The target is NADH:ubiquinone oxidoreductase intermediate-associated protein 30 domain-containing protein, from Verrucomicrobiota.

Target sequence: MKMNLIQSSPTTRLRPLATTLITALFAFGSIAVQAATAPMLLDDYSDPTRNKNGVERLLIDDKAVGSKSQATQKCENGVLSVKGDLVPGRGVPAFISEVSLLSADGKPKDLTGYQGVRLRVKVTKGILCLQVSSSEIANFDYHTGAPIAGKRGEFQEVRIPFKEMKRAWSEQTVLNLKSITSVNLVSFGLAKDAFAYEVDEIGFY

Starting minibinder: MMTVEEFRELLENLWEEVEEDPESKYPEMLEAIEEVEGEDEEIIAKVLSFFYMGGEIDDAVEYYEELVEEAQ

A model of the two together, with the target as the first chain:
């Protein structure tokens, strides 16, 4: 299994060209120009507790697996800040997950047509990964992008294609875009570590 | 303290083992951390956490170099 740490390269997105393309298609028949799916905003952190789908953000810790990590999150002035300490238990990893469900009832959404997740993020300490939960995965080894790269302490735009997300310890499977349930920001450690990050926008592109 | 070259070799060996048996990734990385003696255990554990989550070898080596320089 090979997992790539790639800063998400901007994918050239076709802007909707409805007026011009409609005219061209009418004049030349079947000129196949595929319009890009318009970006969808999941969260701009303008609401102190809820994403744009009206669902509260969840900060999930690792105590159920025997680890002892602690974290806080705070959402002010359009910025989510998450920070804490990863403290693994004996023989188990440490993690803290900030979970954004796509719907209040946890039902999956169909993201067919989107290429991946786009976010504006500043990582100050530790590593941060973007994970998507989907209903076809039973063993909690959800599809996760490589650790977010870039200059620490600076906000940057990151794009993480769904096709580059991989399961960490299971046989690889294709992410089913029709069954996405959440987008998770995961801080992870095999040993004690501090983590801190801020996010001011997240969505699909 | 591991040299950068020794650390790269560690990562390459772990990559080969994990590629053949992905379910071995966690125990192999813990074993690698436990085999490191001395002051570098914390640094190596941080970089192996990055590598465990899918960091590329070249980037993990660069991260190791940064942490070693900060520790001096």

All structures and effects on binding here are a model's predictions, presumably reasonable but not measured.

## Mutant 1

Problem: Does changing the binder's serine 49 to methionine, methionine 53 to isoleucine and tyrosine 63 to glutamate compromise binding?

Solution: Yes, predicted binding suffers greatly, and no reliable pose emerges. Originally, Ser49 hydrogen-bonds to the backbone of target Leu190, Met53 rests against target Cys129, Pro147 and Phe188, and Tyr63 grazes target Arg152. No change can be blamed individually. The starting design remains the incumbent, the best so far.

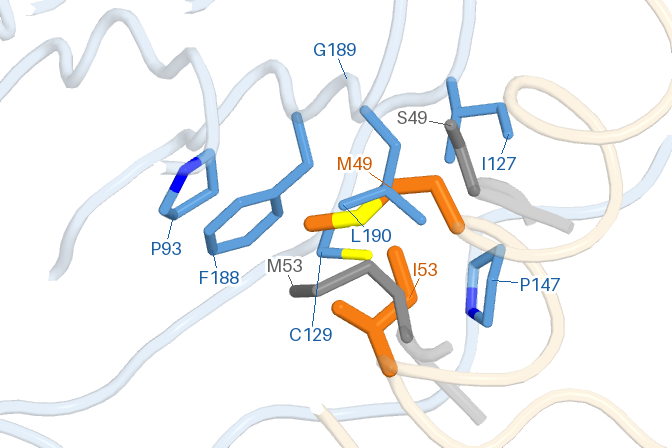
Methionine 53 to isoleucine and serine 49 to methionine near target Cys129, Phe188 and Leu190, with old side chains gray, new ones orange and target residues blue. These views use one predicted model apiece and draw its polar contacts as dashes; some don't hold up in repeat predictions, and the text doesn't count them.

## Mutant 2

Problem: Say whether changing the binder's aspartate 59 to isoleucine hurts or helps binding.

Solution: It is predicted to help greatly, and this mutant becomes the incumbent. Neither side chain at this helix 4 position steadily touches the target, but the pose shifts, bringing binder Phe50 and Tyr63 against target Ala149. The benefit appears indirect.

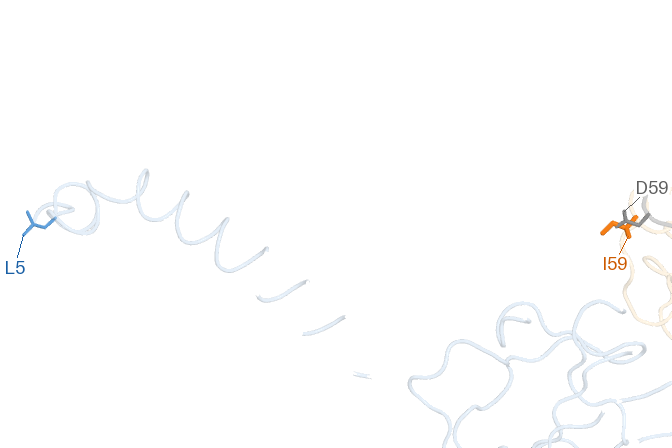
Aspartate 59 to isoleucine, with target Leu5.

## Mutant 3

Problem: What does changing the binder's tyrosine 26 to isoleucine do to the strength of the complex?

Solution: It greatly weakens the modelled complex. From helix 2, Tyr26 lies against target Gly91, Val92, Pro93 and Leu190 and hydrogen-bonds to the Val92 backbone. Isoleucine, shorter and lacking a hydroxyl, only brushes Leu190, and the shifted binder loses its packing against target Ala149.

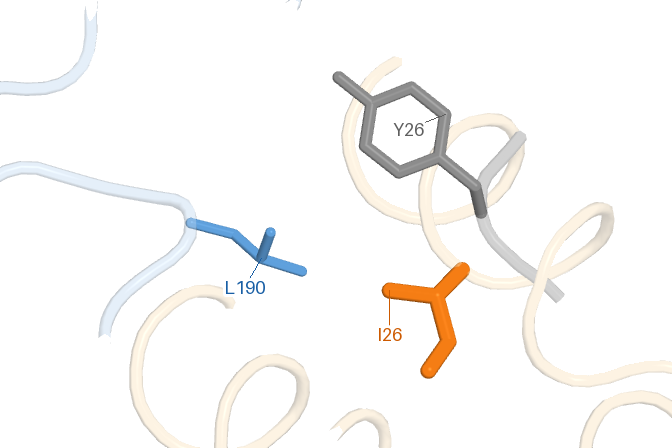
Tyrosine 26 to isoleucine near target Leu190, with the old binder overlaid on the new pose.

## Mutant 4

Problem: Were the binder to carry isoleucine 33 to methionine, phenylalanine 50 to tryptophan and glutamate 66 to leucine, how would it fare?

Solution: Likely far worse than the incumbent. Met33 still meets target Leu190, and Leu66 gives up only a glancing touch on target Lys151. Trp50 keeps target Ile127 and Pro147, but both it and binder Tyr63 lose target Ala149. The larger ring may fit poorly, though its effect is not isolated.

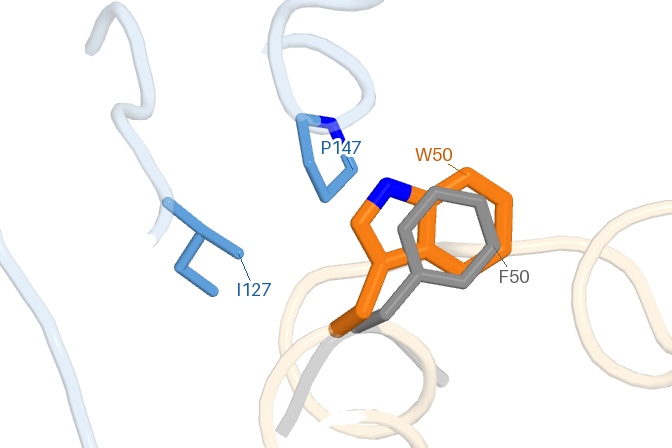
Phenylalanine 50 to tryptophan near target Ile127 and Pro147, with the old binder overlaid on the new pose.

## Mutant 5

Problem: Suppose the binder's methionine 53 were changed to valine. Would it become a poorer binder?

Solution: Yes, a far poorer one is predicted. Valine still touches target Cys129, Pro147 and Phe188, and binder Glu66 even gains a salt bridge to target Lys151, so the contacts do not explain the loss. Perhaps a short, branched side chain fills this patch less snugly.

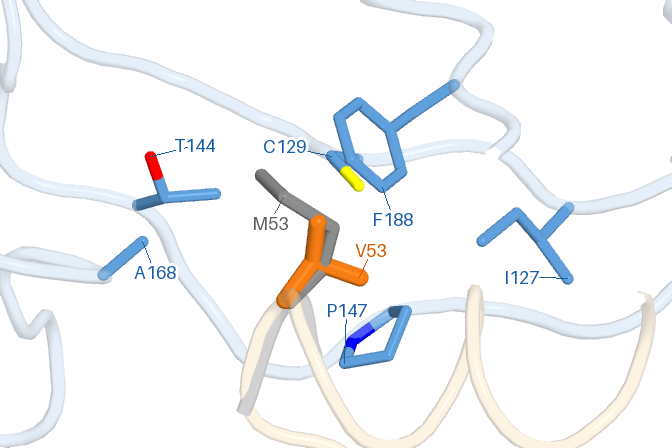
Methionine 53 to valine near target Cys129, Pro147 and Phe188.

## Mutant 6

Problem: Does changing only the binder's serine 49 to methionine compromise binding?

Solution: Yes, severely in the prediction, which finds no dependable pose. Ser49, on helix 3, sits against target Phe188 and hydrogen-bonds to the target's Leu190 backbone. Methionine lacks the hydroxyl and is probably too large. This change alone might account for mutant 1.

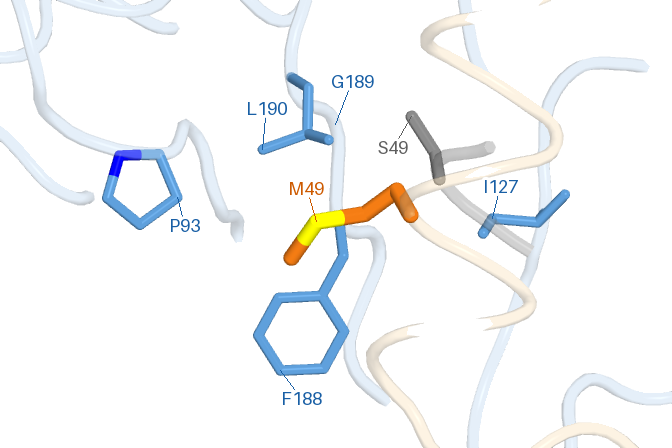
Serine 49 to methionine near target Phe188, Gly189 and Leu190.

## Mutant 7

Problem: Say whether changing the binder's methionine 29 to tryptophan, leucine 48 to lysine and tyrosine 63 to leucine hurts or helps.

Solution: It hurts predicted binding greatly, leaving the binder's placement uncertain. In the incumbent, Met29 and Leu48 skim target Leu190, while Tyr63 covers target Ile127 and Ala149. Bulk or charge beside the hydrophobic Leu190 could be responsible, as could the lost tyrosine ring.

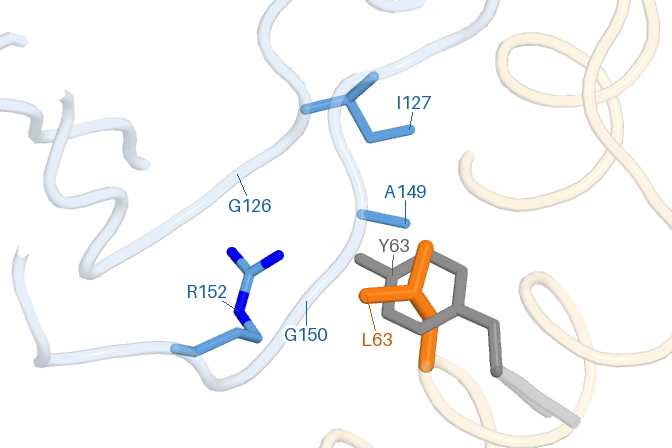
Tyrosine 63 to leucine near target Ile127 and Ala149.

## Mutant 8

Problem: What does changing the binder's isoleucine 33 to valine, serine 49 to aspartate and methionine 53 to glutamine do to the complex?

Solution: It is expected to weaken it greatly, and no convincing pose appears. Valine shortens a side chain that meets target Leu190, while aspartate and glutamine bring charge and polarity beside target Phe188. Burying such groups against a nonpolar surface is probably costly.

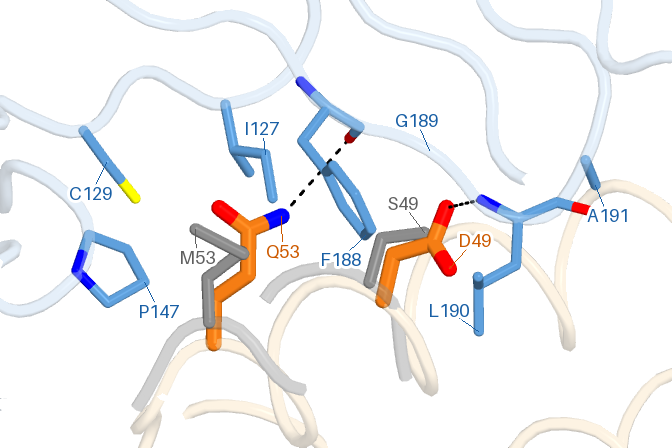
Methionine 53 to glutamine and serine 49 to aspartate near target Cys129, Phe188 and Leu190.

## Mutant 9

Problem: Were the binder to carry leucine 48 to valine, how would it fare?

Solution: Likely worse than the incumbent. Either residue only grazes target Leu190, but binder Phe50 and Tyr63 leave target Ala149, with Tyr63 now hydrogen-bonding to target Arg152. Valine, smaller and less suited to helices, may alter how helix 3 sits.

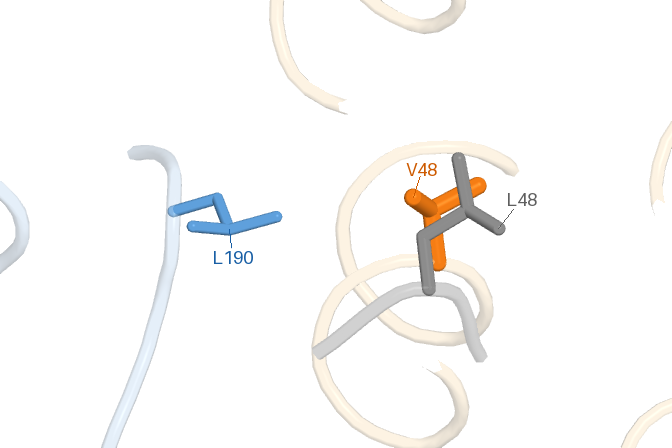
Leucine 48 to valine near target Leu190.

## Mutant 10

Problem: Suppose the binder carried lysine 25 to tyrosine, tyrosine 26 to valine and phenylalanine 50 to leucine. Would it bind more poorly?

Solution: Yes, far more poorly by prediction, with no trustworthy pose. In the incumbent, Lys25 and Tyr26 hydrogen-bond to the backbones of target Ala168 and Val92 respectively, and Phe50 covers target Ile127, Pro147 and Ala149. Given mutant 3, losing Tyr26 probably contributes.

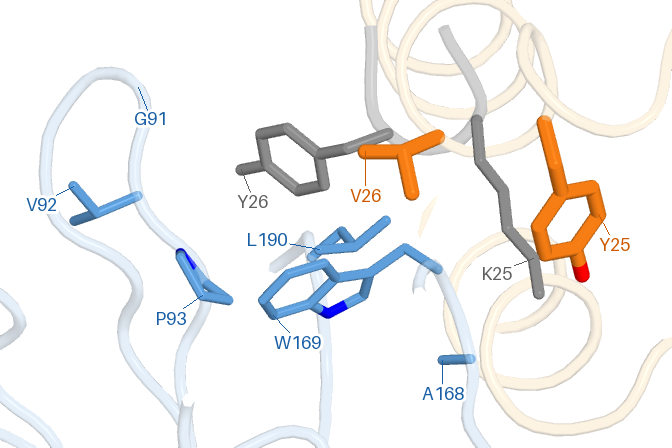
Tyrosine 26 to valine and lysine 25 to tyrosine near target Val92, Pro93 and Ala168.

## Mutant 11

Problem: Does changing the binder's methionine 53 to tyrosine compromise binding?

Solution: Yes, computed binding is far worse. The ring keeps target Cys129 and Phe188 but trades Pro147 for Thr144 and Ala168. Binder Tyr52 loses target Leu190, and packing against target Ala149 disappears. Since valine also fares badly, this patch seems to prefer methionine's long, flexible shape.

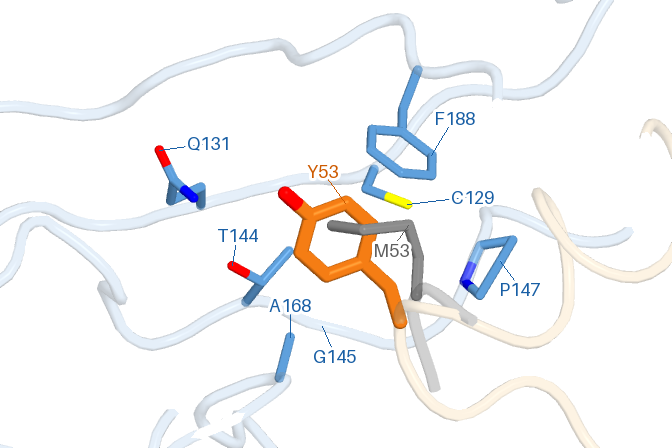
Methionine 53 to tyrosine near target Cys129, Thr144, Ala168 and Phe188.

## Mutant 12

Problem: Say whether changing the binder's phenylalanine 7 to alanine, tryptophan 15 to glutamine and tyrosine 63 to tryptophan hurts or helps.

Solution: It helps predicted binding, and all three changes join the incumbent. Trp63 keeps tyrosine's contacts with target Ile127 and Ala149 and adds a hydrogen bond to the target's Gly150 backbone, although binder Met53 loses target Pro147. The new bond is a plausible cause, but the helix 1 changes, which make no steady target contact, could also contribute.

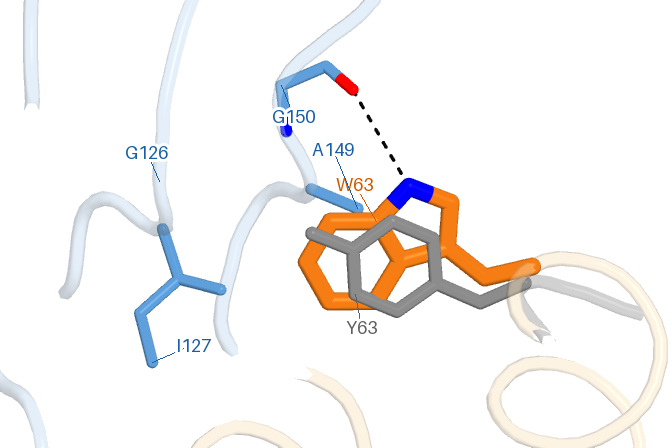
Tyrosine 63 to tryptophan near target Ile127, Ala149 and Gly150.

## Mutant 13

Problem: What does changing the binder's glutamate 35 to lysine do to the strength of the complex?

Solution: Nothing notable is predicted, so the incumbent stays. Binder Met53 picks up target Ile127, but neither residue at position 35 steadily touches the target, which is probably why the charge reversal is tolerated.

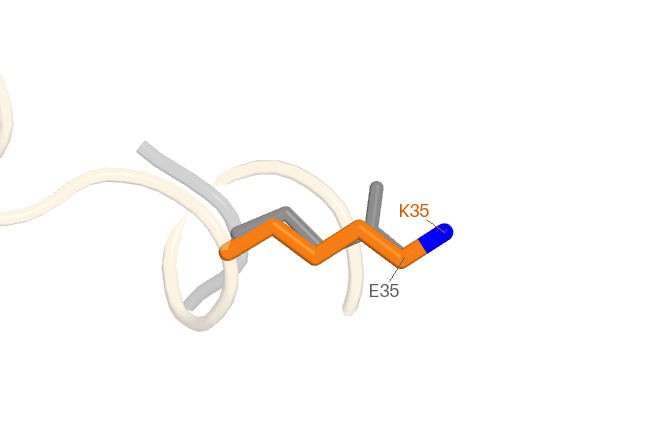
Glutamate 35 to lysine, with no target residue close enough to draw.

## Mutant 14

Problem: Were the binder to carry valine 18 to isoleucine, valine 36 to asparagine and aspartate 40 to glutamine, how would it fare?

Solution: Likely better than the incumbent, which it replaces. These positions, in helix 1, a loop and helix 3 respectively, have no lasting target contact before or after, so contacts do not explain the gain.

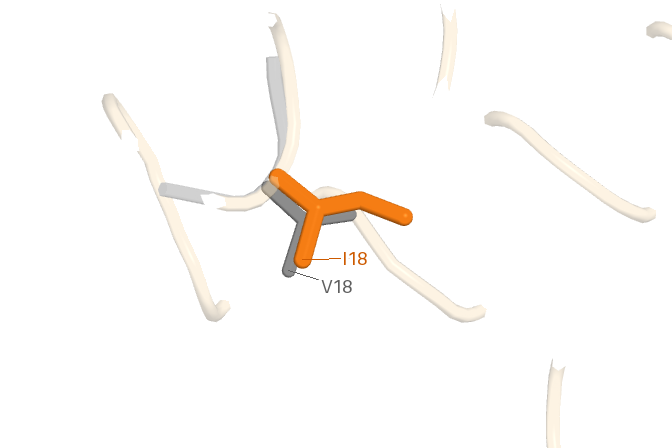
Valine 18 to isoleucine, with no target residue close enough to draw.

## Mutant 15

Problem: Suppose the binder carried alanine 45 to threonine, leucine 48 to isoleucine and phenylalanine 50 to leucine. Would it become a poorer binder?

Solution: Yes, a much poorer one is expected, and its pose is unresolved. In the incumbent, Ala45 and Leu48 lightly touch target Ala191 and Leu190, while Phe50 spans target Ile127, Pro147 and Ala149. Removing that ring while adding beta-branched residues to helix 3 may disturb both packing and helix.

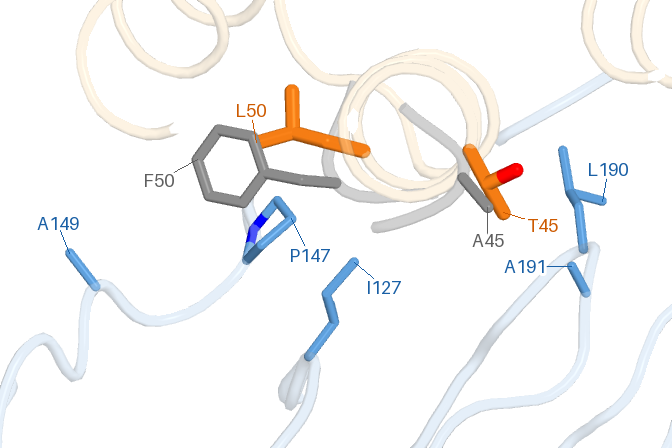
Phenylalanine 50 to leucine and alanine 45 to threonine near target Ile127, Pro147 and Ala191.

## Mutant 16

Problem: Does changing the binder's methionine 53 to tyrosine, glycine 54 to valine and glycine 55 to tyrosine compromise binding?

Solution: Yes, modelled binding drops sharply. Tyr53 trades target Ile127 for Thr144. In the following loop, Val54 presses on target Ala146 and Pro147, which glycine only skims, and Tyr55 finds no steady partner. Binder Phe50 also loses Ile127, and binder Lys46 loses its salt bridge to target Asp193. Mutant 11 makes Tyr53 a likely contributor.

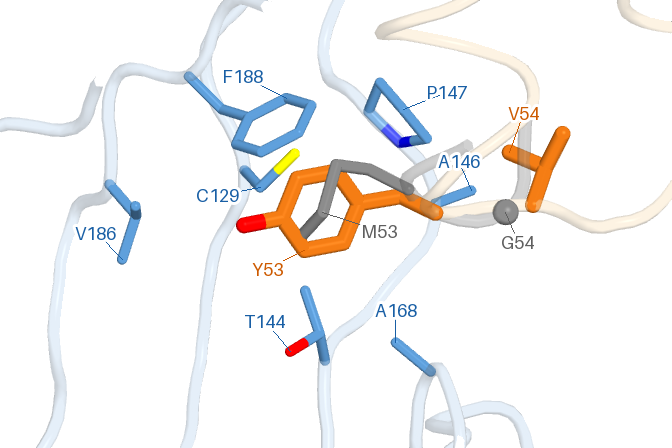
Methionine 53 to tyrosine and glycine 54 to valine near target Thr144, Ala146, Pro147 and Phe188.

## Mutant 17

Problem: Say whether changing the binder's alanine 45 to valine, phenylalanine 50 to leucine and glutamate 66 to lysine hurts or helps.

Solution: It hurts predicted binding greatly. Val45 settles against target Ala191 and Lys66 stays peripheral, but Leu50 misses target Ala149. The pose shifts, separating binder Met53 from target Cys129 and breaking binder Trp63's bond to target Gly150. The Phe50 ring may help position these neighbours, though it is never changed alone.

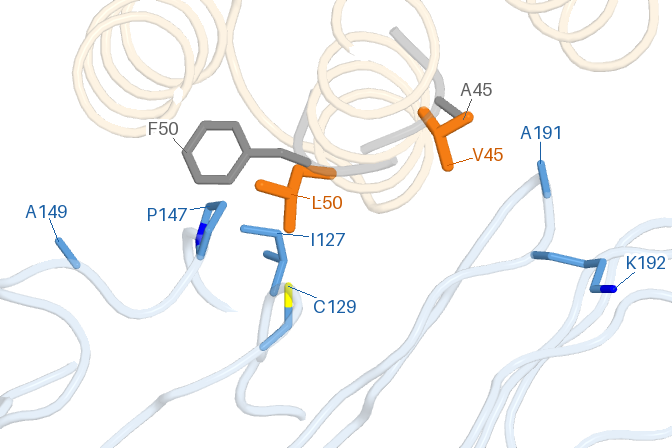
Phenylalanine 50 to leucine and alanine 45 to valine near target Ile127, Pro147 and Ala191.

## What the predictions favor

The best design is mutant 14, predicted to bind far better than the start, with a confidently modelled interface. It carries Ile59 from mutant 2, Ala7, Gln15 and Trp63 from mutant 12, and its own Ile18, Asn36 and Gln40.

Final sequence: MMTVEEARELLENLQEEIEEDPESKYPEMLEAIEENEGEQEEIIAKVLSFFYMGGEIDIAVEWYEELVEEAQ

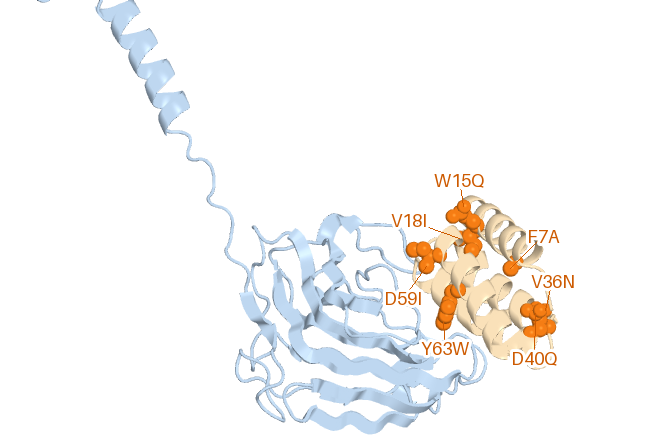
The final complex, with the target pale blue, the binder pale orange and side chains that differ from the start as orange spheres.

The predictions favor closely fitted hydrophobic packing, supported by hydrogen bonds to the target's backbone. Single changes give the clearest interface evidence: the binder does best with tyrosine at 26 for the target's Gly91 to Pro93 loop, a small serine at 49 for the target's Leu190 backbone, and flexible methionine at 53 for target Cys129, Pro147 and Phe188.

Combined changes suggest phenylalanine at 50 and tryptophan at 63, both over target Ile127 and Ala149. Binder Met29, Ile33 and Tyr52 surround target Leu190, while binder Lys25 and Lys46 reach the target's Ala168 backbone and Asp193 respectively. Positions without steady contact matter too, notably binder Ile59.

The predictions argue against a shorter aliphatic residue at binder position 26, valine at 48, bulk at 49, and valine or tyrosine at 53. Less certainly, they also disfavor replacing binder Phe50 or adding charge or polarity beside target Phe188.